Side-chain replacements in a minibinder against Kluyveromyces carboxypeptidase Y inhibitor

The starting design was a helical minibinder of 82 residues, modelled against the carboxypeptidase Y inhibitor from Kluyveromyces.

Starting binder: MEKEELEKLKEELTEEVNELMEKKGLYYAEVFAYFMFGIYQLQKSKIIDDEESQELYEFVSEKIDEVEKKVKERKKKAKKKQ

Target: MFASINSAKAIQESLVSHGVVSKVLPSFSSDGSGSLIIQYQSKHPVALGNTLSISNTQEKPELKLLSADADNAKIDTSALYTLCMTDPDAPSSSDNKWSEYCHYLETNLKLSPSAESPMALDLSSSSGDVLVPYMGPAPPKGTGPHRYVWILAQQSPDKAPGEIKDRPNWGFGKPGAGFQHYAEQFNLTPVAVNFFYAENK

Backbone model:
Amino acid sequence: MFASINSAKAIQESLVSHGVVSKVLPSFSSDGSGSLIIQYQSKHPVALGNTLSISNTQEKPELKLLSADADNAKIDTSALYTLCMTDPDAPSSSDNKWSEYCHYLETNLKLSPSAESPMALDLSSSSGDVLVPYMGPAPPKGTGPHRYVWILAQQSPDKAPGEIKDRPNWGFGKPGAGFQHYAEQFNLTPVAVNFFYAENK
Amino acid sequence: MEKEELEKLKEELTEEVNELMEKKGLYYAEVFAYFMFGIYQLQKSKIIDDEESQELYEFVSEKIDEVEKKVKERKKKAKKKQ
């Protein structure tokens, strides 16, 4: 049925068309990146800008990284990784006072093979340091849909990423500051991205 | 899409989940990614709308889980008979 899917093209197309690249990850290219497989409550997948309910997304999801082919693989399994979820639309898409809002931040994560899928790496282990515990989507009522962006980034061997002081603006104290500012400070390289919308009508 | 068309599509997706996992032996993550990107392309091409795409994501996720459990039980029974 879906005989041939170029996953890198689909990822890039969605990230660009939904403004995720311009807002959150201005230099990200999905060419050679892995696919970030995310499933809430074992049956509600994150799928490049789909809408999920607030009630189904309150617990941390299952996450896996499906490796790219060997010619374009960016995945170094000996490296440490940072995993986060960020909302660039806090309190709304037209008001970035609290953006980006950090909903999850785990550092020093070691990727491990998935027993269920040999081409996949499990990200749901507790091997890393959880600096910001998972907070599910909590968009204010009447503010429209919010983007919730999951990012996996490779850490530099020379510098462990540090704590953040607060969820709004990732603690930088500057509206709009978030993942990109953190990644520049700690030399992180994004390797996989996925996202969904949630709204409190 | 009409309700009858959507139900026929669900039947086709179910048949393909069984084909990929039971007959071809593909693993959970590969099958999940295949359908996730496939349903995304249907929505992007406007063959289905946002509500239909969400319904299909949930439907396929449930079918993959059901078939995975079935495959695991068969392997468990086959090991006991050895």

The binder's first two helices gathered around the target's Met1 and Phe2. Its second helix also laid aromatic side chains across the target's N-terminal helix and nearby strands, while the third ran past target residues 43 to 50. All structures and outcomes here were computed, so they are plausible forecasts that no measurement has checked. Each variant was compared with its parent, the leading design at the time.

Phe35Trp lowered predicted affinity. The phenylalanine had rested against the target's Phe2, and with tryptophan the complex could not be modelled reliably. The larger indole may not have fitted there.

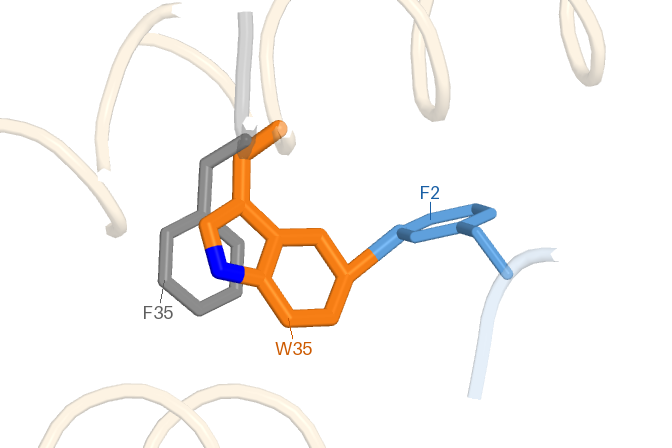
Phe35Trp beside target Phe2, with the old side chain in gray, the new one in orange and target residues in blue. Dashes in these pictures mark polar contacts in a single prediction; a bond that most other predictions lack is treated as absent in the text.

Ser61Phe made the modelled interaction much stronger and became the parent. Serine had touched the target's Lys43, whereas phenylalanine lay against its Pro45. Aromatic rings sit well on proline, which plausibly outweighed the loss of a hydrogen bond from binder Gln54 to target Asn50.

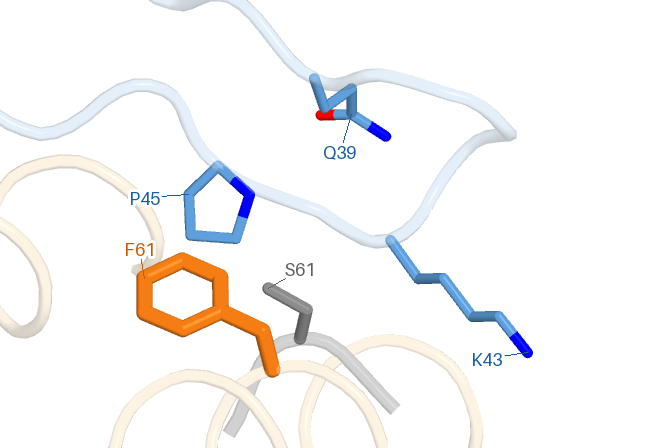
Ser61Phe with target Gln39, Lys43 and Pro45.

With Glu12Trp + Tyr40Leu + Gln41Leu, predicted affinity decreased. Tryptophan kept the contact with target Met1, position 41 stayed marginal, and binder Gln54 gained a hydrogen bond to the target's Thr51 backbone. Leu40, however, reached only target Leu48, where tyrosine had also covered Ala10 and Ser14. That shorter reach was a possible cause, though it was not tested alone.

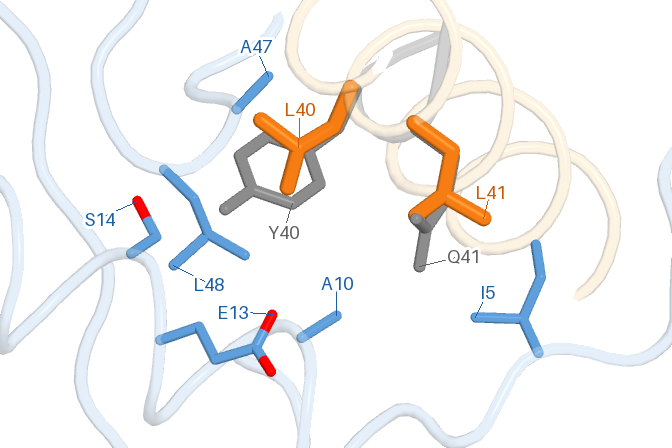
Tyr40Leu and Gln41Leu with target Ile5, Ala10, Glu13, Ser14, Ala47 and Leu48.

Tyr34Leu brought a large drop in predicted affinity. Tyrosine had leaned on the target's Phe2 and hydrogen bonded to the backbone of Met1 and Phe2. Leucine has neither ring nor hydroxyl, and the model found no dependable placement for this binder.

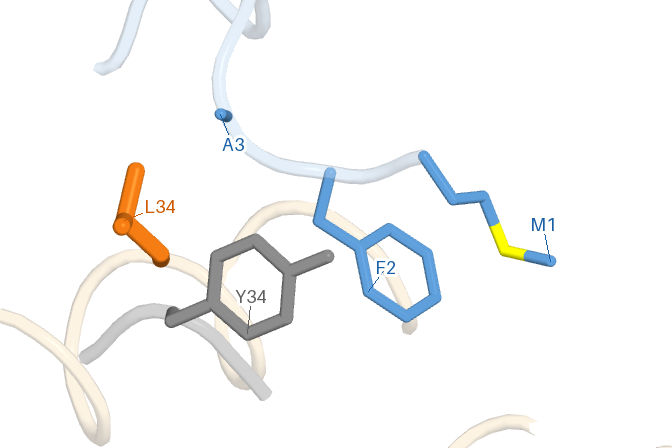
Tyr34Leu near target Met1, Phe2 and Ala3.

Glu62Tyr weakened the modelled interaction. Glutamate had formed a salt bridge with the target's Lys43, and the uncharged tyrosine found no lasting partner, suggesting that the charge was useful.

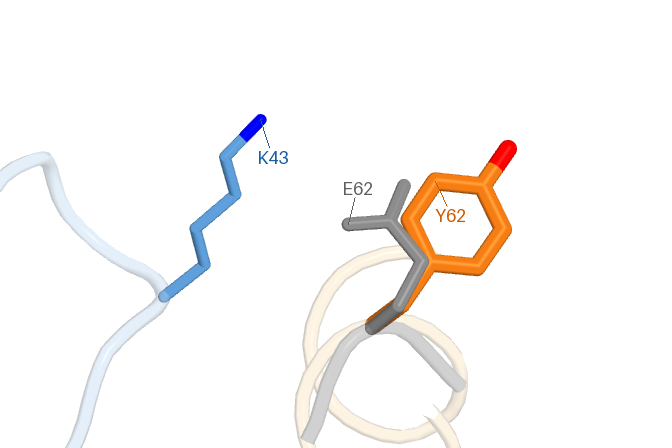
Glu62Tyr and target Lys43.

Phe32Ser raised predicted affinity and was carried forward. Phenylalanine had contacted the target's Ile37, Gln39 and Pro45, while serine only brushed the first two. Binder Phe61 now extended its contacts to target Gln39 and Lys43, so the two rings may have been competing for one patch.

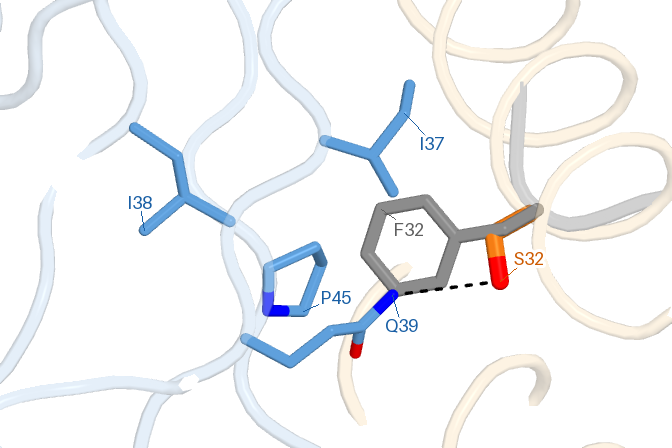
Phe32Ser with target Ile37, Ile38, Gln39 and Pro45.

After Phe37Ile, the modelled interaction was much weaker. The ring had filled a largely nonpolar site formed by target Ile5, Ser7, Ala10, Ile11, Ser35 and Leu48. The shorter, branched isoleucine reached only Ile5 and Ala10, probably leaving the site underfilled. Binder Tyr28 also lost a hydrogen bond to the target's Ser42 backbone.

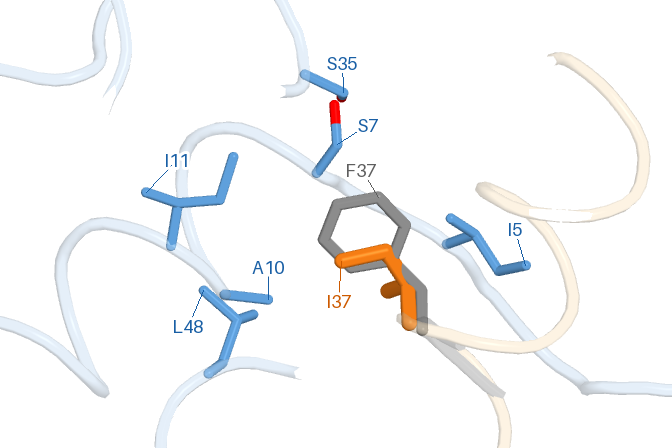
Phe37Ile among target Ile5, Ser7, Ala10, Ile11, Ser35 and Leu48.

Phe37Ile + Gln54Asn + Tyr57Leu left predicted affinity about level, and the parent stayed. Ile37 again covered little of its site, and binder Tyr28 and Tyr34 lost contacts. However, Asn54 hydrogen bonded to target Asn50 and the Thr51 backbone, which glutamine had only grazed, and Leu57 preserved tyrosine's contacts with target Pro45 and Ala47. Together with small gains elsewhere, this may have offset the missing ring.

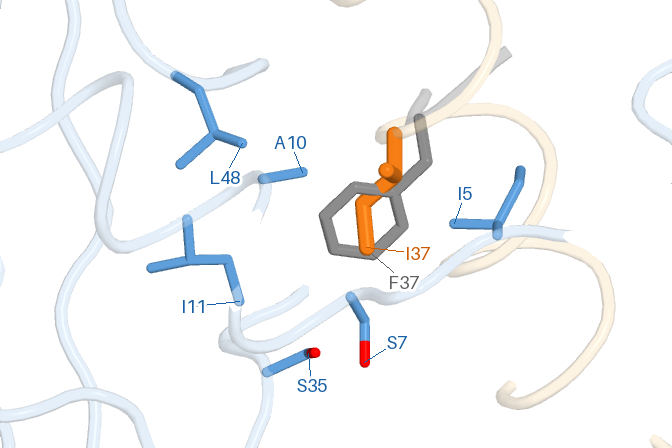
Phe37Ile in the combined variant, with target Ile5, Ser7, Ala10, Ile11, Ser35 and Leu48.

Tyr57Leu alone made no appreciable difference to predicted affinity and was not kept. Leucine held target Pro45 and Ala47 and added Asn50, to which binder Gln54 also hydrogen bonded again. An aliphatic side chain apparently served as well as a ring here.

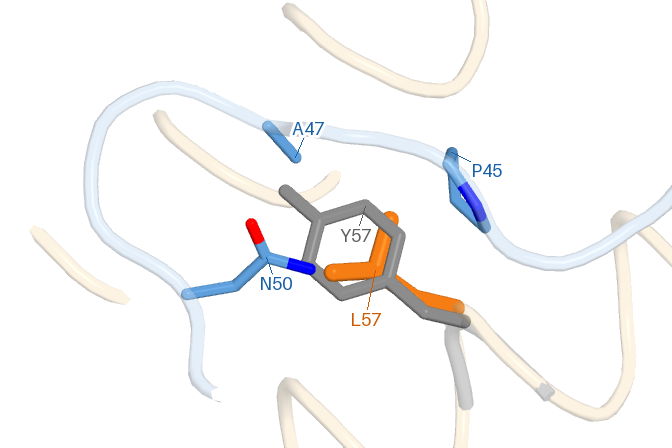
Tyr57Leu with target Pro45, Ala47 and Asn50.

Glu12Arg + Glu16His + Lys72Arg decreased predicted affinity. Arg12 and His16 still touched target Met1, but the hydrogen bonds to its backbone from binder positions 16 and 34 disappeared. Arg72 also failed to keep lysine's salt bridge with target Glu116. Any of these losses could have contributed.

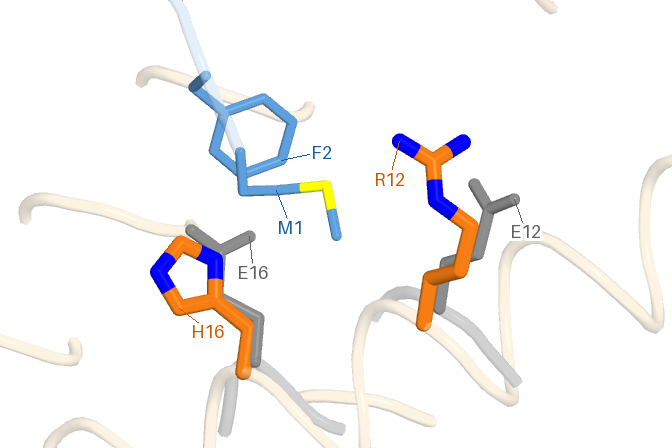
Glu16His and Glu12Arg beside target Met1 and Phe2.

The modelled interaction got weaker with Phe37Leu. Of the ring's target partners, leucine retained only Ile5 and Ser7, and binder Tyr28 again lost its bond to target Ser42. As with isoleucine, being hydrophobic did not seem to make up for being smaller.

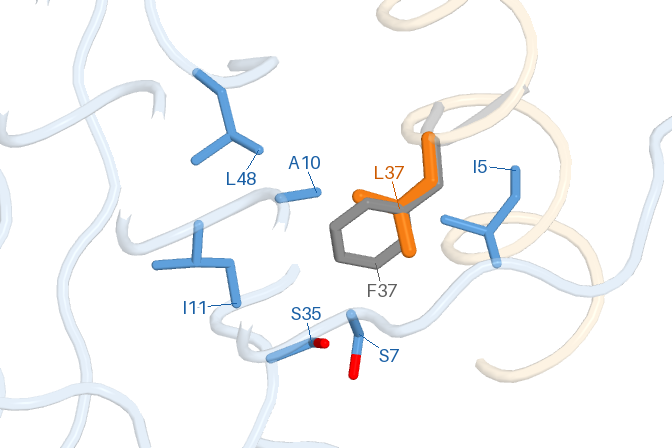
Phe37Leu among target Ile5, Ser7, Ala10, Ile11, Ser35 and Leu48.

Ala33Ile + Tyr34Phe + Gln41Leu cut predicted affinity sharply, and no reliable arrangement of the complex emerged. Ala33 had sat at the edge of target Ile37 and Leu66, and Gln41 against target Ile5. Added bulk at 33 or removal of the hydroxyl that let Tyr34 bond to the target's N-terminal backbone could explain the result, but the three replacements were not separated.

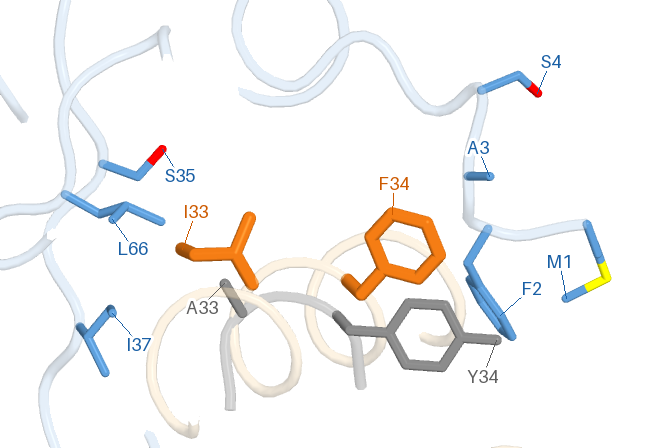
Tyr34Phe and Ala33Ile with target Met1, Phe2, Ala3, Ser4, Ser35, Ile37 and Leu66.

Gly38Ile greatly weakened the modelled interaction. Glycine had lain just within reach of target Phe2 and Ile5. Isoleucine pressed against Ile5, but binder Glu12 lost target Met1, and binder Leu13 and Phe35 lost target Phe2. The new bulk probably displaced the target's N-terminus, a cost that a new contact between binder Glu30 and target Leu66 did not repay.

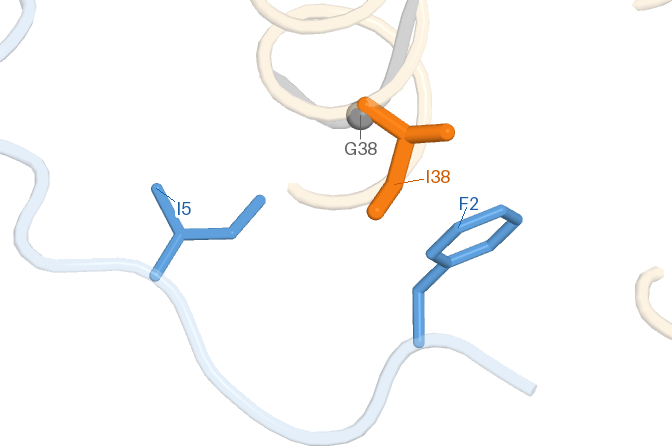
Gly38Ile beside target Phe2 and Ile5.

Predicted affinity fell steeply with Phe61Leu. Leucine touched the same target residues, Gln39, Lys43 and Pro45, although binder Tyr28 lost its bond to target Ser42. The contacts hardly explained so large an effect; a flat ring may simply have fitted this surface more closely.

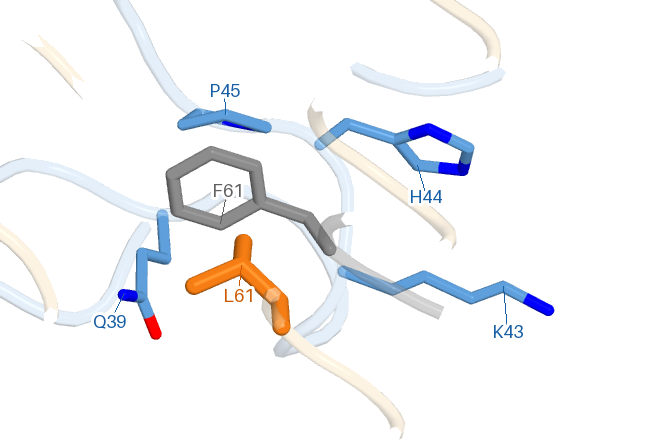
Phe61Leu with target Gln39, Lys43, His44 and Pro45.

Gln54Asn alone left the modelled interaction essentially unchanged and was set aside. Glutamine had skimmed target Thr51, and the shorter amide skimmed Asn50 and Thr51 without forming a hydrogen bond.

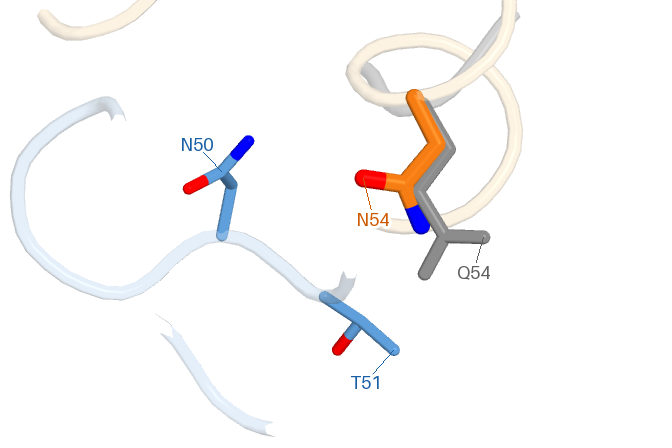
Gln54Asn near target Asn50 and Thr51.

Gln41Asp + Gln54Asn + Tyr57Leu increased predicted affinity and became the parent. Asp41 largely withdrew from target Ile5, Asn54 hydrogen bonded to the target's Thr51 backbone, and Leu57 added target Asn50 to Pro45 and Ala47. Binder Asp65 gained a hydrogen bond to target Ser42 and a contact with Lys43, which binder Phe61 gave up. The third helix may have settled more favorably. Asn54 and Leu57 had each been neutral, but neither that pair nor Asp41 was tested alone, so the credit belonged to the combination.

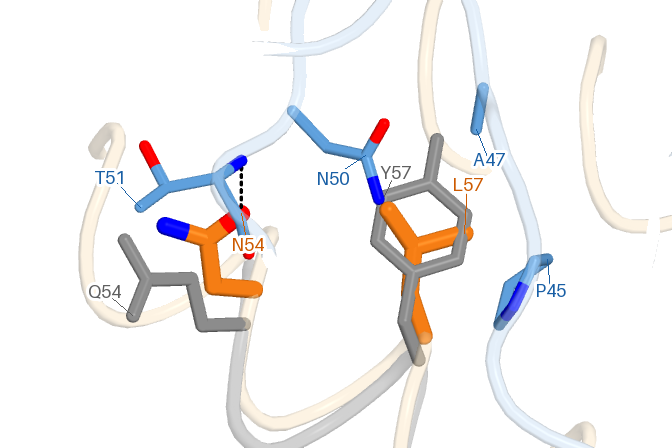
Tyr57Leu and Gln54Asn with target Pro45, Ala47, Asn50 and Thr51.

Tyr28Ala + Val31Ala + Ser53Ala gave a weaker modelled interaction. Tyr28 had hydrogen bonded to target Gln39, the Ser42 backbone and, through its own backbone, Ser117; alanine kept only a faint touch on Ser117. Binder Asn54 and Asp65 also lost their hydrogen bonds. Positions 31 and 53 had no stable target partners before or after, making the tyrosine the likeliest cause, though effects on the binder's fold were not excluded.

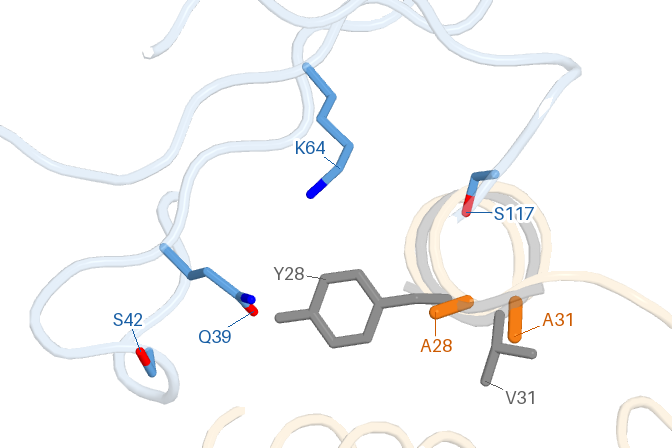
Tyr28Ala and Val31Ala with target Gln39, Ser42, Lys64 and Ser117.

The best design overall carried Phe32Ser + Gln41Asp + Gln54Asn + Tyr57Leu + Ser61Phe. Its interface was modelled with confidence, and its predicted affinity was far above that of the starting design.

Final binder: MEKEELEKLKEELTEEVNELMEKKGLYYAEVSAYFMFGIYDLQKSKIIDDEESNELLEFVFEKIDEVEKKVKERKKKAKKKQ

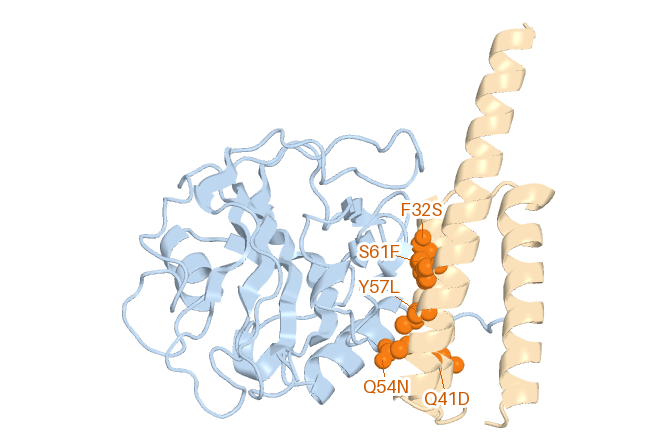
The final complex, with the target in pale blue, the binder in pale orange and side chains that differ from the start as orange spheres.

For this target, the predictions favored a close fit around its Met1 and Phe2, with tyrosine at binder position 34, phenylalanine at 35 and glycine at 38. They also favored phenylalanine at 37, in the site between target Ile5, Ile11 and Leu48, and at 61, over target Pro45, with a small serine nearby at 32. Glu62 was worth keeping opposite target Lys43. Support for binder Glu16, Tyr28, Tyr40 and Lys72 came only from combined replacements, and Asp41, Asn54 and Leu57 helped as a set. The changes to avoid were added bulk against the target's N-terminus, aliphatic substitutes for the rings at 34, 37 and 61, and removal of polar groups that already had a partner on the target, unless a better contact took their place.